Student: The target is a cupin-family mannose-6-phosphate isomerase from Eubacterium, or possibly one domain of it: MIIQKADKKIEERQEMRGGVGNVIIEHVLPENEMCGAGRLYAKMIVPPGHSVGNHDHIHEREIYYILKGNAQGMDDGVSCTLSEGDVMITKDGGSHSIRNIDQGDLEVMALILFEADNE

The starting binder is this nanobody: QVQLVESGGGLVQSGDSLRLSCTASGRTSYIGNVGWYRQAPGKRRELVADITRKGLAFYADSVKGRFTISRDNTKDTVYLQMNSLKPEDTAVYYCNALDSRTDEDYWGKGTQVTVSS

Modelled complex:
């Protein structure tokens, strides 16, 4: 299976998880191609000053990998500046947020994997 | 589906306290953040306080130091302790729960809080 860039599902979320502004989600895989291992593999594009609000993950973990730009991340109440190549991992039961602190778009690969219990 | 039921609202005098409760029922295993919002007549609904499943709390500046949010996950219940109430706290208070799996919000029907001067 080959998915060309133009055939990817693009989704726009306003005030995502109580955040500021819009976030564009470019789905790398449709959910049915995750084979039950997770529910999200996508690139998030976050315009300057926009954010994904703080939210919990339950029976799953989410990985943010910074592709481009600089962000203020928070993981279980601990803040850190994130830059290209940095990874933030929010484990089962944790909460996180991310905000673009750069002048250009922030690009983040997002991956949600299910935790190993019966759901 | 998840249903949220608020309780504990009423009419009180300035300086009094109230404790609101929000109890969730149904498929509650994926309920993460629970928040209290309020809406006064003619105004937009605004966030009052929010709490994560682990108990990390966040407050609007207008209520910091006066209100305390807490939760009991064994009862699927979130509380808002409102101290030193002011007439400007008069509003319908709504419970909001975020389903961490589906990104869907659930809202209660609200409970009226009226603070007389």
């Amino acid at each position: 299976m080959i998915i060309q860039k133009a055939d990817k599902k693009i989704e726009e979320r306003q005030e995502m998880r109580g955040g500021v502004g819009n976030v564009i989600i470019e789905h790398v895989l449709p959910e049915n191609e995750m084979c039950g291992a997770g529910r999200l593999y996508a690139k998030m594009i976050v315009p300057p000053g926009h954010s994904v609000g703080n939210h919990d993950h339950i029976h799953e973990r989410e990985i943010y990998y910074i592709l481009k730009g600089n962000a203020q991340g928070m993981d279980d109440g601990v803040s850190c500046t994130l830059s290209e190549g940095d990874v933030m991992i929010t484990k089962d039961g944790g909460s996180h947020s991310i905000r673009n602190i750069d002048q250009g778009d922030l690009e983040v690969m997002a991956l949600i994997l299910f935790e190993a219990d019966n759901e | 589906q998840v249903q949220l039921v608020e309780s504990g609202g009423g009419l009180v005098q300035s300086g009094d306290s109230l404790r609101l409760s929000c109890t969730a029922s149904g498929r509650t295993s994926y309920i993460g953040n629970v928040g209290w919002y309020r809406q006064a007549p003619g105004k937009r609904r605004e966030l009052v306080a929010d709490i994560t499943r682990k108990g990390l709390a966040f407050y609007a500046d207008s209520v910091k130091g006066r209100f305390t949010i807490s939760r009991d996950n064994t009862k699927d219940t979130v509380y808002l302790q409102m101290n030193s109430l002011k007439p400007e706290d008069t509003a319908v208070y709504y419970c909001n729960a975020l389903d961490s799996r589906t990104d869907e919000d659930y809202w209660g029907k609200g409970t009226q809080v009226t603070v007389s001067s």

Where do they meet?

Tutor: On a patch of strands and loops rich in charged residues. Numbering each chain sequentially, the binder's CDR1 and CDR2 lie around target residues 54 to 59, while CDR3 reaches the target's Arg13, Arg17, Arg39 and Glu60. Every structure and outcome here is computed, and none is a laboratory measurement. We compare each mutant with the parent, the best design so far.

Student: The binder's Thr52, in CDR2, rests against target Ser95. Does threonine 52 to valine help or hurt?

Tutor: It helps predicted binding and becomes the parent. Valine touches target Asp56 as well as Ser95. Swapping a hydroxyl for a methyl probably improves packing at nearly the same size.

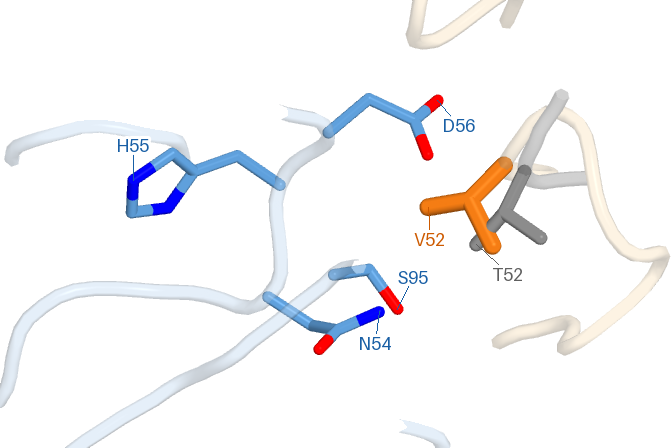
Threonine 52 to valine near target Asp56 and Ser95, with the old side chain gray, the new one orange and the target blue. Dashes in these pictures mark polar contacts in a single prediction; the text goes by what most predictions agree on, which may be fewer bonds.

Student: Take tyrosine 30 to tryptophan, aspartate 99 to leucine and aspartate 103 to tyrosine. Tyr30 lies on target Ile58 and His59, Asp99 has no lasting contact, and Asp103 pairs with target Arg17. Good idea or bad?

Tutor: Bad; predicted binding drops sharply. No reliable pose emerges. Removing two negative charges near the target's arginines might matter, but the mutations can't be separated.

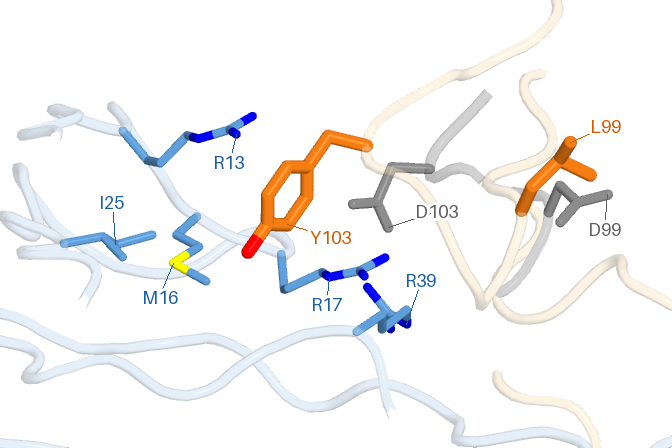
Aspartate 103 to tyrosine and aspartate 99 to leucine, with target Arg13, Arg17 and Arg39.

Student: Suppose the parent acquires valine 52 to leucine, serine 100 to threonine and aspartate 103 to asparagine. These touch the target at Asp56 and Ser95, at Ile58, and at Arg17, respectively. Which way does binding move?

Tutor: Far downward, the prediction says. Leu52 shifts onto target residues 54 to 56, Thr100 meets target Arg39 and Asp56, and Asn103 keeps only a hydrogen bond to Arg17. Crowding or the lost salt bridge could be responsible.

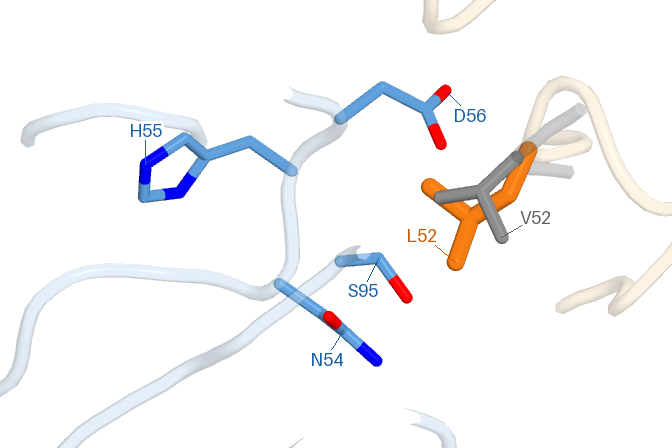
Valine 52 to leucine, with target Asn54, His55, Asp56 and Ser95.

Student: Now tyrosine 30 to tryptophan and aspartate 99 to leucine, with leucine 98 to phenylalanine. Leu98, in CDR3, only grazes target Arg17. Does binding improve?

Tutor: Yes, predicted binding improves, and all three enter the parent. Phe98 packs against target Arg17 and His55, Trp30 lies on target His59, and Leu99 makes no steady contact. The binder's Ser100 gains hydrogen bonds to target Ile58 and Glu60. An aromatic ring suits arginine's flat charged group, though the credit here belongs to the set.

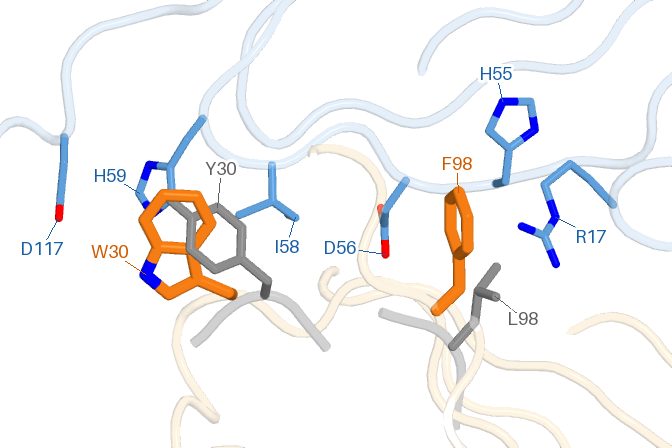
Tyrosine 30 to tryptophan and leucine 98 to phenylalanine, with target Arg17, His55 and His59.

Student: The binder's Arg101 hydrogen-bonds to target Arg39 and His59 and leans on Phe114. Does arginine 101 to glycine help or hurt?

Tutor: It hurts predicted binding badly. Glycine only brushes target Arg39 and Glu60, and the binder's Asp105 loses its salt bridge to target Arg17. The long side chain probably anchors CDR3.

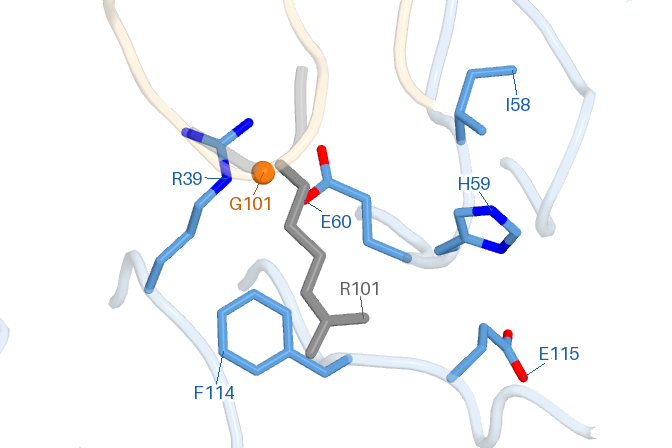
Arginine 101 to glycine, with target Arg39, His59, Glu60 and Phe114.

Student: What about phenylalanine 98 to valine with arginine 101 to glutamate, replacing the ring on target Arg17 and that same arginine? Good idea or bad?

Tutor: Bad, with a large predicted loss and no dependable pose. Valine offers less surface, and glutamate puts negative charge near target Glu60. Either could contribute.

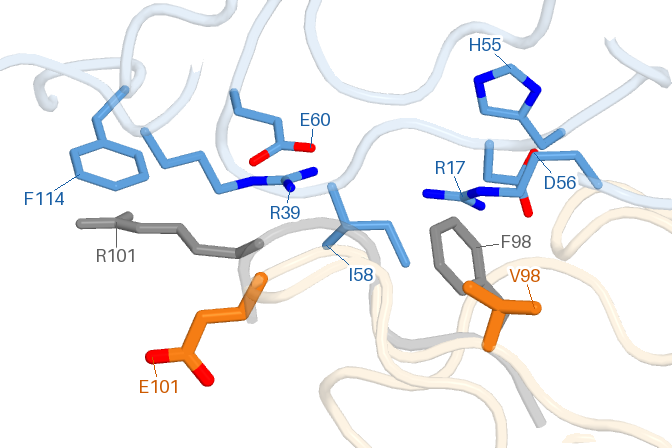
Arginine 101 to glutamate and phenylalanine 98 to valine, with target Arg17, Arg39, Glu60 and Phe114.

Student: Imagine leucine 56 to phenylalanine, serine 100 to isoleucine and aspartate 103 to threonine. Leu56 skims target Asn54, Met74 and Gly77; Ser100 bonds to target Arg39, Ile58 and Glu60; Asp103 now pairs with target Arg13. Which direction?

Tutor: Steeply downward in the prediction, with no trustworthy pose. Isoleucine lacks serine's hydroxyl and threonine lacks aspartate's charge, but no single cause is isolated.

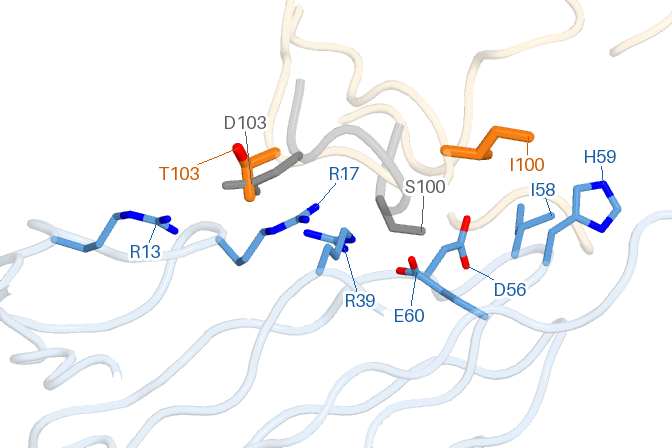
Serine 100 to isoleucine and aspartate 103 to threonine, with target Arg13, Arg39, Ile58 and Glu60.

Student: Does phenylalanine 98 to aspartate, at the contact with target Arg17 and His55, improve binding?

Tutor: No, predicted binding declines greatly. Asp98 forms a salt bridge with Arg17, but the binder's Asp105 loses its own, and its Ser100 lets go of target Arg39 and Glu60. A charge pair apparently can't replace the ring's packing.

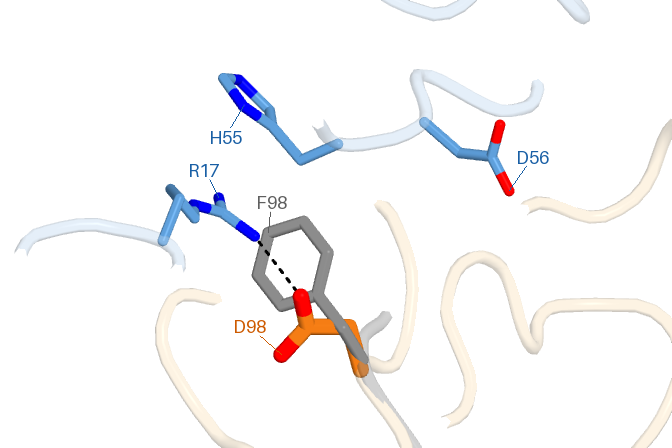
Phenylalanine 98 to aspartate, with target Arg17, His55 and Asp56.

Student: Ser100 has those hydrogen bonds to target Arg39, Ile58 and Glu60. Does serine 100 to alanine help or hurt?

Tutor: It hurts a great deal, as modelled. Alanine's backbone still holds Arg39, but the bonds to Glu60 and the Ile58 backbone vanish. Only a hydroxyl is removed, so that group seems essential.

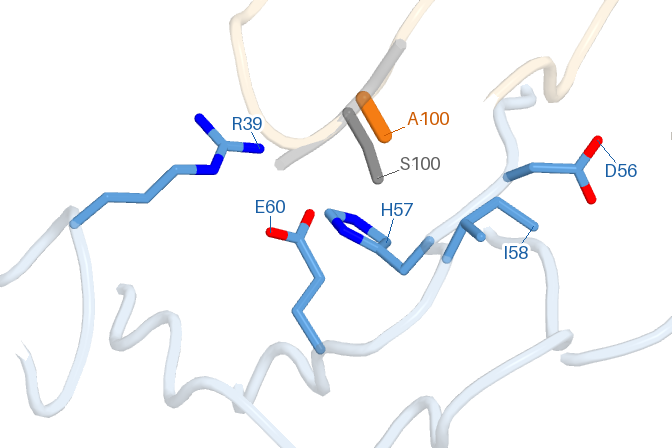
Serine 100 to alanine, with target Arg39, Ile58 and Glu60.

Student: Leucine 56 to glycine with aspartate 103 to tyrosine changes the light touch near target Met74 and the salt bridge to target Arg13. Good idea or bad?

Tutor: Good; predicted affinity rises, and both join the parent. Tyr103 packs on Arg13 and hydrogen-bonds to it, while Gly56 has no lasting contact. The binder's Trp30 also reaches target Glu119. Tyrosine may supply both surface and polarity, and glycine may relax CDR2. Tyr103 also appears in an earlier losing mutant, so context seems to matter.

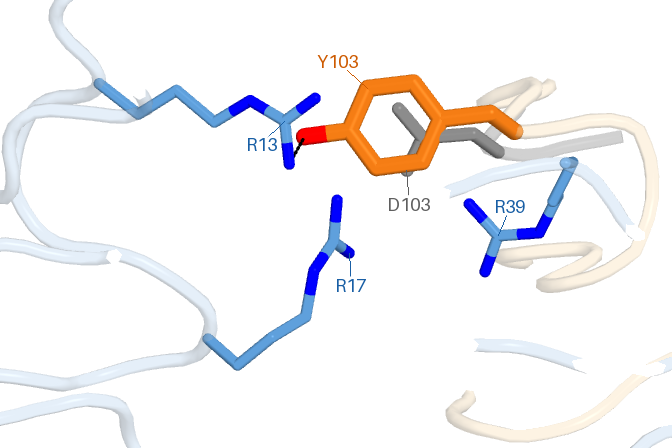
Aspartate 103 to tyrosine, with target Arg13, Arg17 and Arg39.

Student: Arg101 now bonds to the backbone of target His59 and Glu115 and packs on His59 and Phe114. Where would arginine 101 to isoleucine send binding?

Tutor: Far downward, by prediction. Isoleucine holds no steady contact, and the binder's Arg27 and Trp30 lose their polar links to target Glu119. Greasy bulk seemingly can't replace arginine's reach and hydrogen bonds.

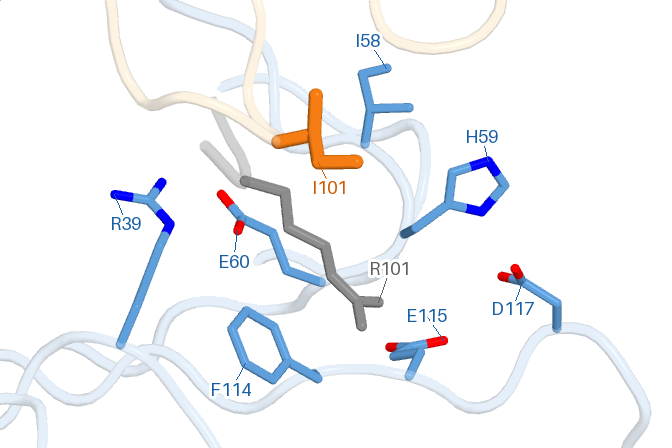
Arginine 101 to isoleucine, with target His59, Phe114 and Glu115.

Student: In this parent, Phe98 packs only on target Arg17. Does phenylalanine 98 to aspartate improve binding here?

Tutor: No, predicted binding falls heavily, and no convincing pose remains. The same result in two parents suggests the position needs more than an opposite charge.

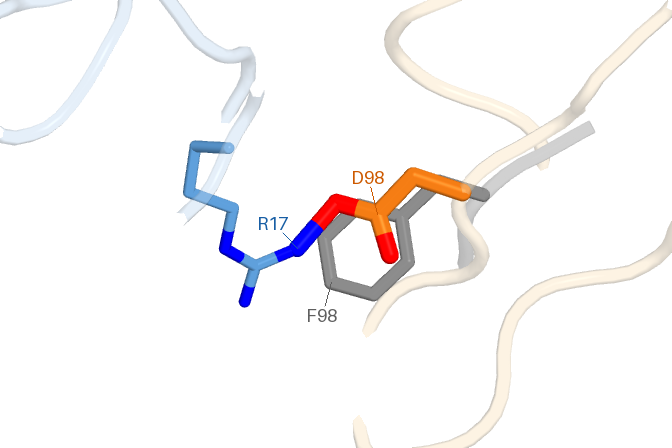
Phenylalanine 98 to aspartate, with target Arg17.

Student: The binder's Arg53 lies against target Asp56 and bonds to it through its own backbone. Does arginine 53 to serine help or hurt?

Tutor: It hurts predicted binding severely. Serine keeps the backbone bond and adds another hydrogen bond, but the packing goes, as does the salt bridge from binder Asp105 to target Arg17. Arginine's length and charge may suit this acidic spot, though the contacts only partly explain the drop.

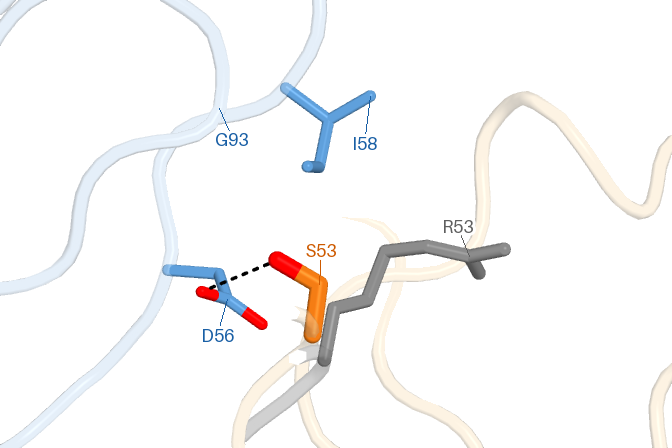
Arginine 53 to serine, with target Asp56, Ile58 and Gly93.

Student: Consider phenylalanine 58 to proline with serine 100 to histidine. Phe58 rests on target Gly18, and Ser100 retains its bonds to target Arg39, Ile58 and Glu60. Good idea or bad?

Tutor: Bad; predicted binding plunges, and the pose is uncertain. Proline could distort the binder's backbone, or histidine could be too large for serine's place.

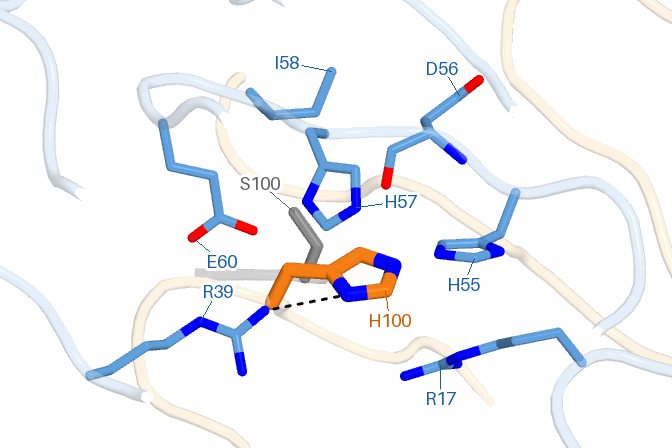
Serine 100 to histidine, with target Arg39, Ile58 and Glu60.

Student: If phenylalanine 98 to leucine restores the starting residue against target Arg17, which way does binding go?

Tutor: Sharply downward, the prediction says. Leucine still packs on Arg17, but the binder's Arg27 and Trp30 lose polar links to target Glu119. This isolates phenylalanine's value in this parent; its flat ring may help set the binder's orientation.

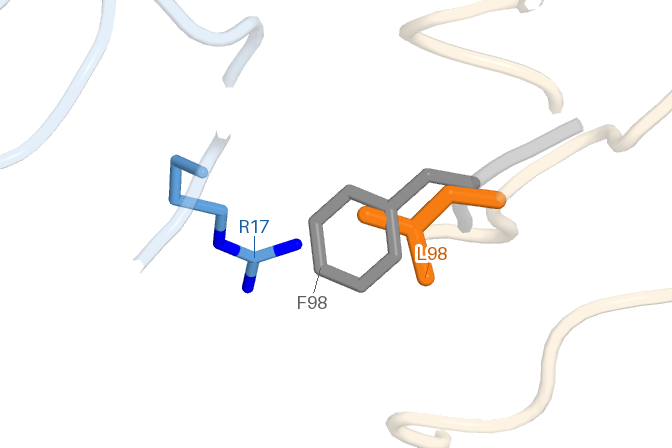
Phenylalanine 98 to leucine, with target Arg17.

Student: Does serine 100 to aspartate, amid those bonds to target Arg39, Ile58 and Glu60, improve binding?

Tutor: No, predicted binding declines steeply, with no credible pose. Aspartate would probably repel Glu60, and like alanine it lacks the hydroxyl.

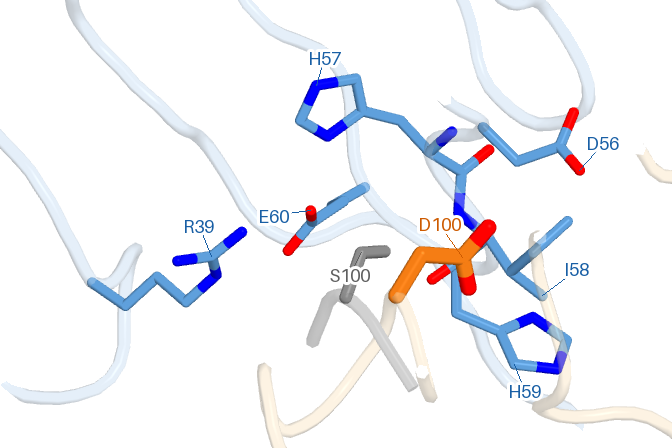
Serine 100 to aspartate, laid onto the parent's pose, with target Arg39, Ile58 and Glu60.

Student: Which design is best overall?

Tutor: The one carrying Trp30, Val52, Gly56, Phe98, Leu99 and Tyr103. It is predicted to bind far better than the start, with a confidently modelled interface: QVQLVESGGGLVQSGDSLRLSCTASGRTSWIGNVGWYRQAPGKRRELVADIVRKGGAFYADSVKGRFTISRDNTKDTVYLQMNSLKPEDTAVYYCNAFLSRTYEDYWGKGTQVTVSS

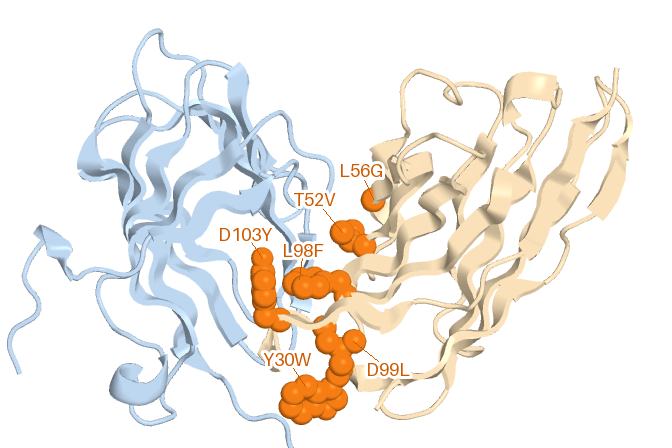
The whole final complex, target pale blue and binder pale orange, with side chains that differ from the start as orange spheres.

Student: So what does this target want?

Tutor: The predictions favor a CDR3 with Phe98 against target Arg17, the small hydroxyl of Ser100 by target Ile58 and Glu60, and the long Arg101 reaching target His59, Phe114 and Glu115. In CDR2 they favor compact Val52 and long, positive Arg53 around target Asp56.

The binder's Trp30 on target His59 and Glu119, and its Tyr103 on target Arg13, also fit, but like Gly56 and Leu99 they are never tested alone. The predictions argue against losing the ring at binder position 98, replacing Ser100, shortening Arg53 or Arg101, and assuming that an acid beside a target arginine must help.